A binder at this site has to satisfy two kinds of chemistry at once: strands bearing tyrosines and aliphatic side chains, and neighbouring loops and a helix bearing charged and polar groups. The target is a bacterial DUF5318 domain-containing protein, and the binder is a nanobody. All structures and effects on binding here come from computer predictions, not measurements.

Target: MQRKPSDQPRAPRPTFGRSKRSQLNVIDYTLAKRALLRDAQAGLQSVNELCDAHPELMRAAKYVGEPTRSDCPVCKKDKLVLLAYVYGDRLKQENGRVWSIDTGMRMAAADPDTCCYVVEVCRSCQWNHLREAFTGRQTATG

Starting nanobody: QVQLVESGGGLVQAEGSLRLSCLVSGDVFKHSILGWYRQAPGKQREFVARINPYGATDYADSVRGRFTISKDNSKKTLYLQMGSLQPEDTAVYYCRLLDRGDYWGQGTQVTVSS

The predicted pose of the binder on its target:
Amino acid sequence: MQRKPSDQPRAPRPTFGRSKRSQLNVIDYTLAKRALLRDAQAGLQSVNELCDAHPELMRAAKYVGEPTRSDCPVCKKDKLVLLAYVYGDRLKQENGRVWSIDTGMRMAAADPDTCCYVVEVCRSCQWNHLREAFTGRQTATG
Amino acid sequence: QVQLVESGGGLVQAEGSLRLSCLVSGDVFKHSILGWYRQAPGKQREFVARINPYGATDYADSVRGRFTISKDNSKKTLYLQMGSLQPEDTAVYYCRLLDRGDYWGQGTQVTVSS
Repeated sequence: MQRKPSDQPRAPRPTFGRSKRSQLNVIDYTLAKRALLRDAQAGLQSVNELCDAHPELMRAAKYVGEPTRSDCPVCKKDKLVLLAYVYGDRLKQENGRVWSIDTGMRMAAADPDTCCYVVEVCRSCQWNHLREAFTGRQTATG
Repeated sequence: QVQLVESGGGLVQAEGSLRLSCLVSGDVFKHSILGWYRQAPGKQREFVARINPYGATDYADSVRGRFTISKDNSKKTLYLQMGSLQPEDTAVYYCRLLDRGDYWGQGTQVTVSS
């Protein structure tokens, strides 16, 4: 059963960081994550289907994942790591590739058509979910 | 090999509605970023809407509130529900898939008469 988008259609809401992130639009997906996990606890969503991280994401988590202190919400046996999916109109063959957070953020800052999706990943059970998105598109209103 | 096939285009009166579909071949659908773009005569191809693997959507300002992008992973189909159509929405609409490559459909014509 595929994951449902939360509260569709949903307008993204910017969340700004303190420093240089103020030049990018930030969208926070914490509430969407909590809603998904709540549905899984209620039996409305299979938890095992949420642990489906793409092999490239798993590989990147091993080598360039940014550690966190957060426990995996599913298996509770490992700490989550963060990675960046990056896409944009100019990325061609690099679209959908995974980078470190630092690299993904620099790519999004350098090109307003590039979006950096920060994803959390469990290296043990393959849980994965979006945390934040960073984009420069809001600077081109209209 | 990835192939995208759009359907659902046609002629519709202003303020009308259409739903476009894009069927995607292959096992890449679930983990891809998917989108709709359009090209009006004499203009550059422009972004309309996109949806990422986690269901997050984004829209061009010109269509926000009127168009809705969605997908069905089991059918490997991307949708664009277009409402409150205006003559300015007349264009060829293209489906796009982004997954370690950049793939386009051949497009479907949408014509909105005044």

Numbering runs sequentially along each chain, without an antibody scheme. Every replacement is made in the nanobody, on the running best.

## Round 1: Positions 33 and 54

What do I33V and Y54L do together? Ile33 in CDR1 rests on the target's Tyr87 and Tyr117. Tyr54 in CDR2 lies against target Val119, His129 and Leu130 and hydrogen-bonds to Asn128.

Predicted affinity falls sharply, and no reliable binding geometry emerges. Both side chains shrink, probably leaving gaps against the strands.

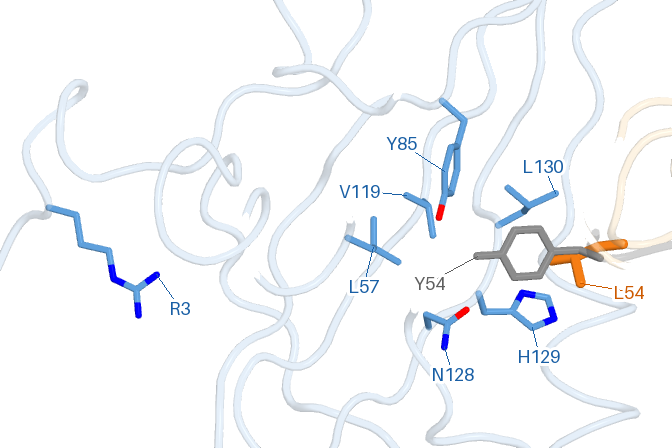
Y54L near target Val119, Asn128, His129 and Leu130, with the old side chain gray, the new one orange and target residues blue. Each close-up shows one of several predicted models, with close polar atoms joined by dashes; the description keeps to bonds found in a majority of the models.

## Round 2: Positions 54 and 98

How does Y54M fare with L98D? Tyr54 covers the patch around target Leu130, while Leu98 in CDR3 touches target Asn95.

The pair ranks far worse, with its placement uncertain. Methionine lacks tyrosine's ring and hydroxyl, and aspartate puts charge at a nonpolar position; either could be responsible.

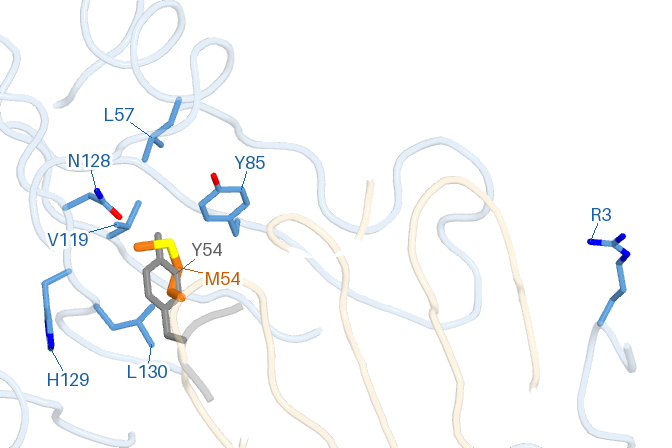
Y54M near target Val119, Asn128 and Leu130.

## Round 3: Position 54

What happens with Y54F alone? Tyr54 offers both a ring and a hydrogen bond to target Asn128.

Predicted binding is weaker, and the complex cannot be modelled with confidence. Only the hydroxyl is removed, suggesting that a polar group on this ring matters.

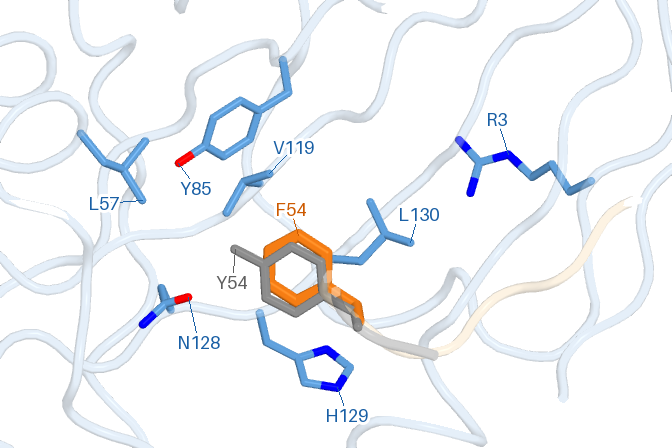
Y54F near target Asn128, His129 and Leu130.

## Round 4: Position 98

What does L98W do where leucine meets target Asn95?

It underperforms in silico. Tryptophan still touches Asn95, but the binder shifts, perhaps to accommodate bulk that finds no new partner.

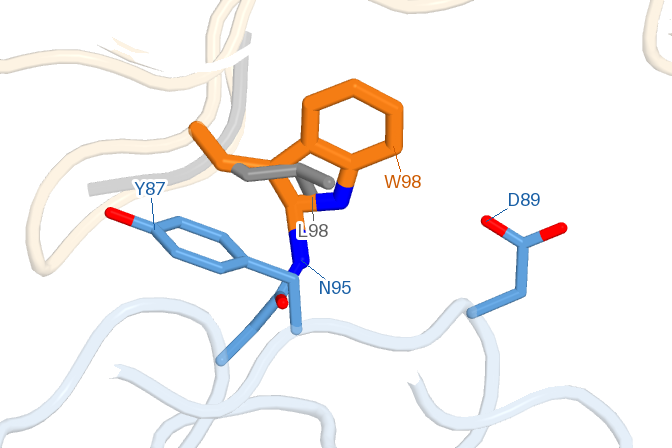
L98W near target Tyr87, Asp89 and Asn95.

## Round 5: Positions 50 and 56

What follows from R50K and A56L in CDR2? Arg50 leans on target Tyr87, near the like-charged Arg137, and Ala56 touches target Tyr29.

Predicted affinity drops steeply, leaving no dependable pose. Lysine lacks arginine's flat face for aromatic contact, and leucine may crowd Tyr29, but their effects cannot be separated.

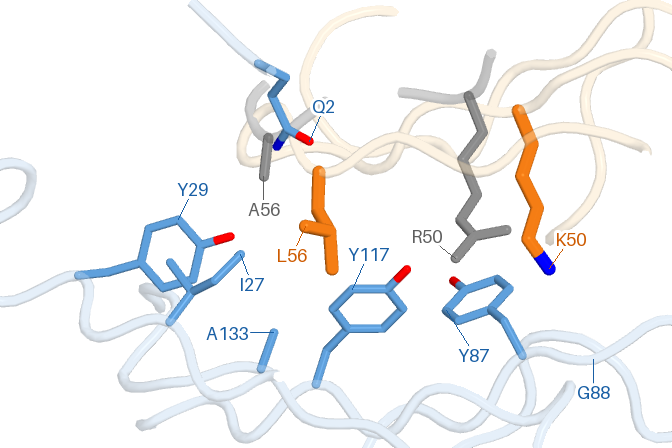
A56L and R50K near target Tyr29, Tyr87 and Tyr117.

## Round 6: Positions 59 and 96

How do Y59F and R96L affect the interface? Tyr59 in CDR2 has no stable target contact, whereas Arg96 in CDR3 forms a salt bridge with target Asp89.

The variant ranks far worse and has no trustworthy placement. Leucine cannot pair with a carboxylate, making R96L the likelier cause.

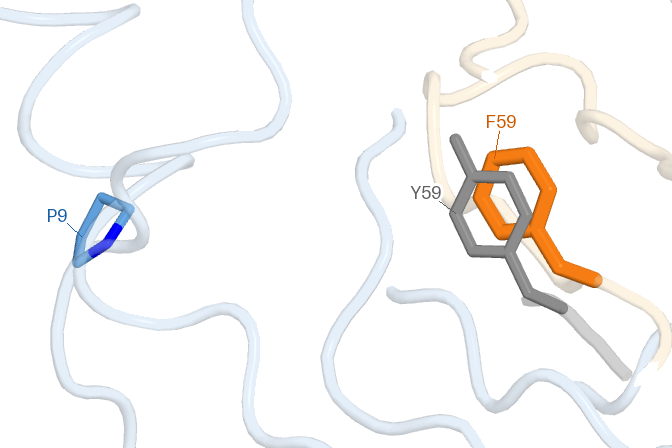
Y59F near target Pro9.

## Round 7: Positions 50 and 100

What about R50Q with R100K? Arg50 contacts target Tyr87. Arg100 in CDR3 pairs with target Glu56, lies against Arg97 and shares a backbone hydrogen bond with Asn95.

Predicted binding is much weaker, with the geometry unresolved. Lysine retains the charge at 100, so arginine's shape may matter there, unless the loss comes from Gln50.

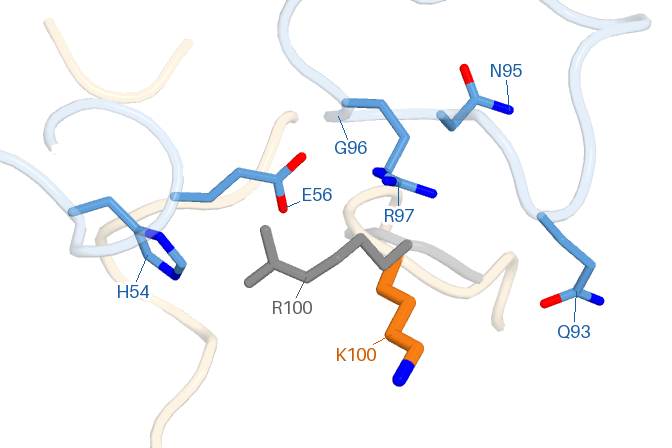
R100K near target Glu56, Asn95 and Arg97, with the variant laid onto the earlier pose.

## Round 8: Positions 54 and 102

What comes of Y54W with D102N? Tyr54 sits by target Val119 and Asn128, and Asp102 in CDR3 grazes target Lys92.

The pair outperforms the start in silico and becomes the running best. In a shifted pose, Trp54 keeps the Asn128 hydrogen bond and reaches target Tyr85, as do binder Ile33 and Pro53. Asn102 has no consistent contact. A broader ring that still donates a hydrogen bond plausibly helps, though neither replacement is tested alone.

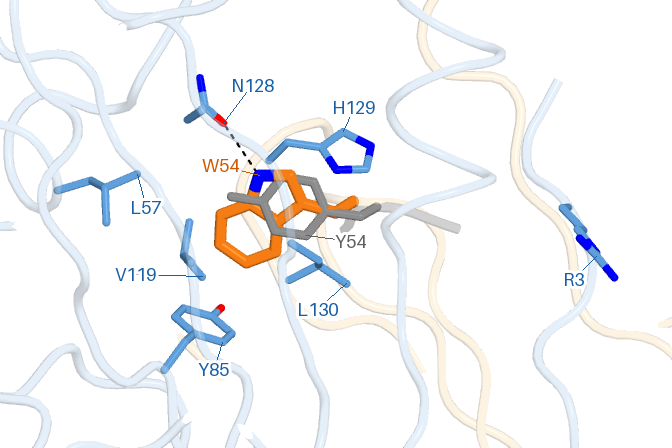
Y54W near target Tyr85, Val119, Asn128 and Leu130.

## Round 9: Position 33

What does I33L change, with isoleucine now against target Tyr85 and Tyr87?

Predicted affinity rises, and Leu33 is carried forward. The binder shifts, and leucine contacts target Tyr87 and Tyr117. Salt bridges from binder Arg50 to target Asp89 and binder Asp58 to target Arg137 disappear, so a better nonpolar fit may outweigh them.

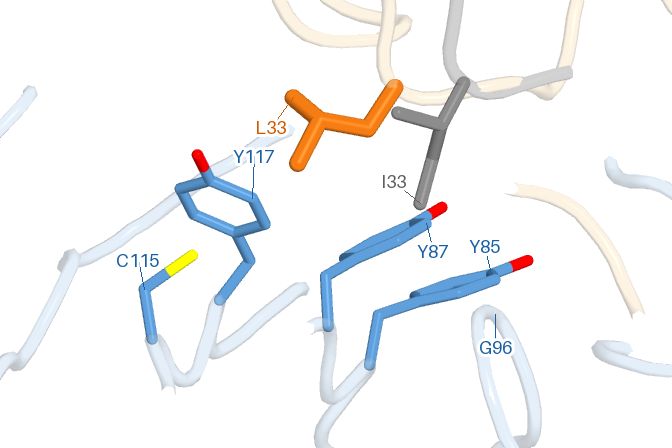
I33L near target Tyr85, Tyr87 and Tyr117.

## Round 10: Position 56

How does A56V fare where alanine touches target Tyr29?

It ranks worse. Valine keeps that contact and binder Trp54 gains target Tyr117, but binder Arg50 approaches target Arg137. Repulsion between those arginines may contribute.

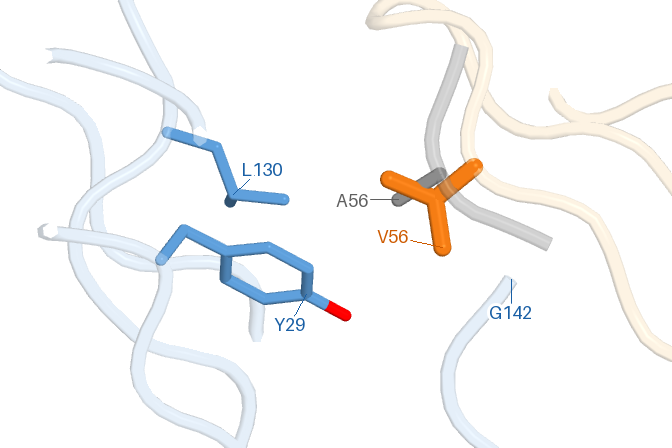
A56V near target Tyr29 and Leu130.

## Round 11: Positions 32 and 52

What do S32A and N52T bring? Ser32 in CDR1 brushes target Tyr87, and Asn52 in CDR2 rests on target Tyr117.

The variant is predicted to bind more weakly. Ala32 has no lasting contact, while Thr52 stays on Tyr117. These small differences do not clearly explain the decline.

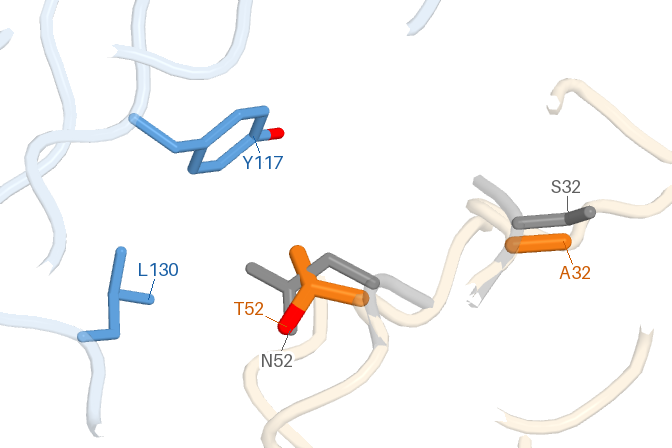
N52T and S32A, with target Tyr117 and Leu130.

## Round 12: Positions 31 and 52

What if N52T accompanies H31R? Asn52 meets target Tyr117. His31 in CDR1 touches target His54 and makes a backbone hydrogen bond with target Tyr87.

Predicted affinity falls. The pose moves, and Arg31 hydrogen-bonds to His54 but lacks the Tyr87 bond. Thr52 still touches Tyr117, yet its presence in both this round and the previous one makes it a suspect.

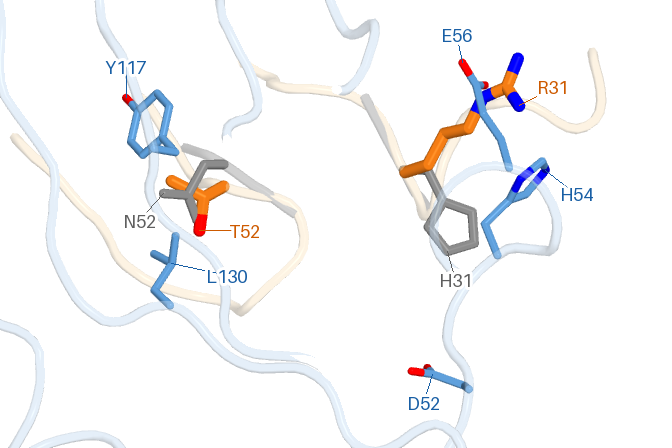
H31R and N52T near target His54, Glu56 and Tyr117.

## Round 13: Positions 31 and 99

And if H31R accompanies D99F? His31 contacts target His54 and Tyr87, while Asp99 in CDR3 only skims target Asn95.

This pair ranks better and becomes the running best. With the pose adjusted, Arg31 hydrogen-bonds to His54, retains the Tyr87 bond and forms a salt bridge with target Glu56. Phe99 covers target Gly96, and binder Asn102 hydrogen-bonds to Asn95. Added charge pairing and a ring lying over exposed backbone could both help.

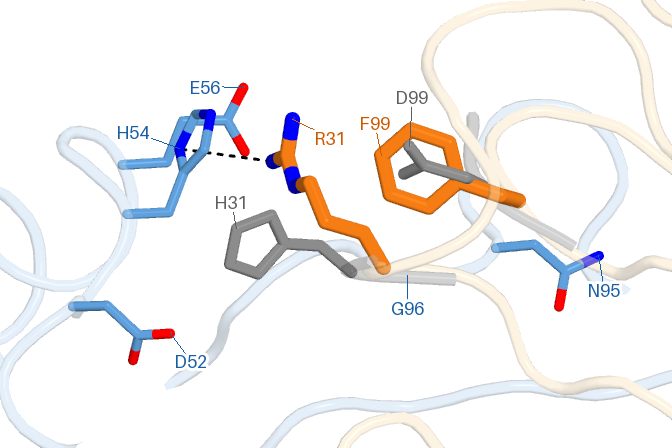
H31R and D99F near target His54, Glu56 and Gly96.

## Round 14: Positions 96 and 99

What results from R96Y and F99Q? Arg96 pairs with target Asp89, and Phe99 lies on target Gly96.

The variant underperforms badly in silico. The binder shifts, leaving Tyr96 and Gln99 only glancing contacts with target Tyr87 and Leu130, respectively. Binder Arg31 also loses its Glu56 salt bridge. As in round 6, removing Asp89's partner is a likely contributor.

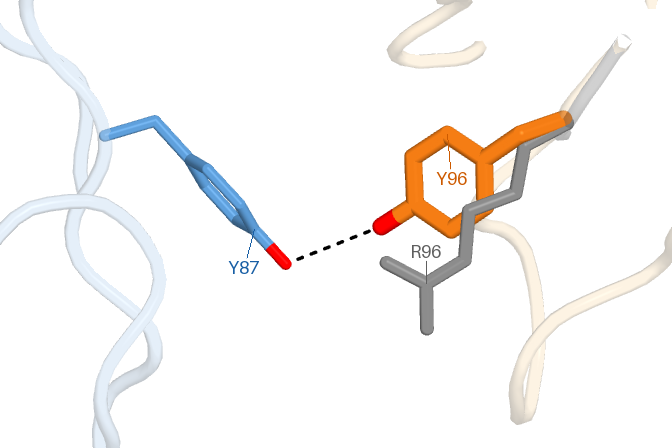
R96Y near target Tyr87, with the old binder laid onto the new pose.

## Round 15: Positions 52 and 100

How do N52K and R100K behave together? Asn52 touches target Tyr117, while Arg100 engages target Glu56, Gln93, Asn95 and Arg97.

Predicted affinity plunges, and the nanobody docks differently. Lys52 hydrogen-bonds to target Asn128, and Lys100 scarcely reaches target Leu31. This again suggests that charge alone cannot substitute for Arg100, although Lys52 could also drive the move.

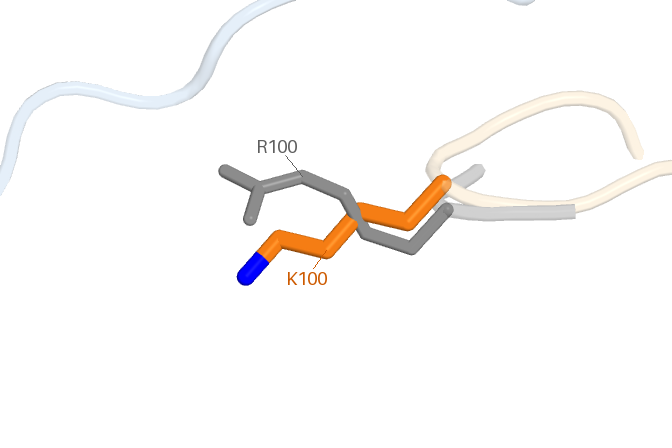
R100K, with the old binder laid onto the new pose and no target residue close enough to draw.

## Round 16: Positions 99 and 102

What is the effect of F99M with N102L? Phe99 covers target Gly96, and Asn102 hydrogen-bonds to target Asn95 and the Asp89 backbone.

Predicted binding is weaker. In a shifted pose, Met99 remains on Gly96 and Leu102 touches Asp89. Leucine cannot supply those hydrogen bonds, which may explain the loss.

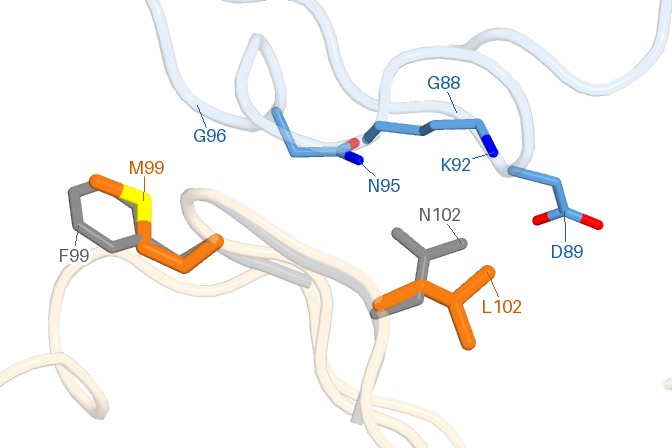
N102L and F99M near target Asp89, Asn95 and Gly96.

## Round 17: Positions 52 and 56

How does N52S combine with A56V? Asn52 contacts target Tyr117, and Ala56 contacts target Tyr29.

The pair ranks about the same, so the running best stays. As the binder shifts, Ser52 keeps Tyr117 and Val56 adds target Tyr117 and Ala133, but binder Trp54 loses its Asn128 hydrogen bond. Gains and losses may cancel, with the smaller serine perhaps making room for valine.

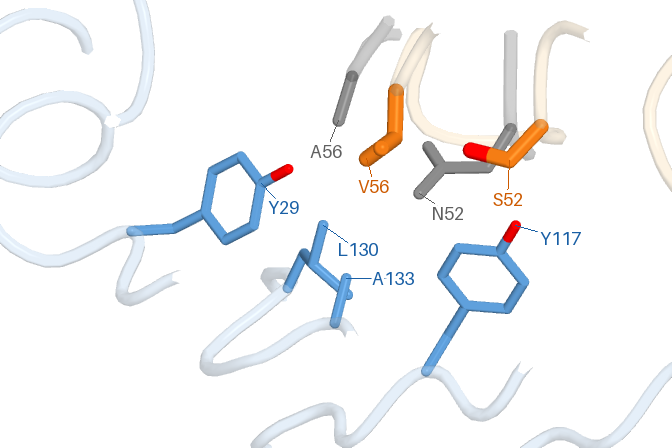
A56V and N52S near target Tyr29, Tyr117 and Ala133.

## The resulting design

The overall best comes from round 13 and carries H31R, I33L, Y54W, D99F and D102N. It ranks far better than the start, with a confidently predicted interface.

Final nanobody: QVQLVESGGGLVQAEGSLRLSCLVSGDVFKRSLLGWYRQAPGKQREFVARINPWGATDYADSVRGRFTISKDNSKKTLYLQMGSLQPEDTAVYYCRLLFRGNYWGQGTQVTVSS

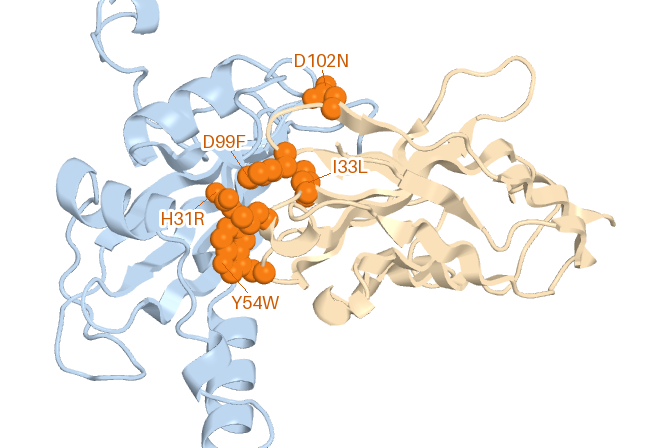
The whole final complex, with the target pale blue, the binder pale orange and side chains that differ from the start as orange spheres.

## What this target wants

Against the target's strands, the predictions favor leucine at binder position 33, on Tyr87 and Tyr117, and a large aromatic hydrogen-bond donor at 54, by Val119, Asn128 and Leu130. Modest side chains suit 52 and 56.

Around the strands, they favor positive charges facing target acids: Lys30 at Asp52, Arg96 at Asp89, and Arg31 and Arg100 at Glu56. In CDR3, the preferred design also has leucine at 98, phenylalanine at 99 and hydrogen-bonding asparagine at 102.

Single replacements argue against Phe54, Trp98 and Val56 in the predictions. With less certainty, because the evidence comes from pairs, they also discourage aliphatic residues at 54, threonine or lysine at 52, leucine at 102, and replacing Arg50, Arg96 or Arg100.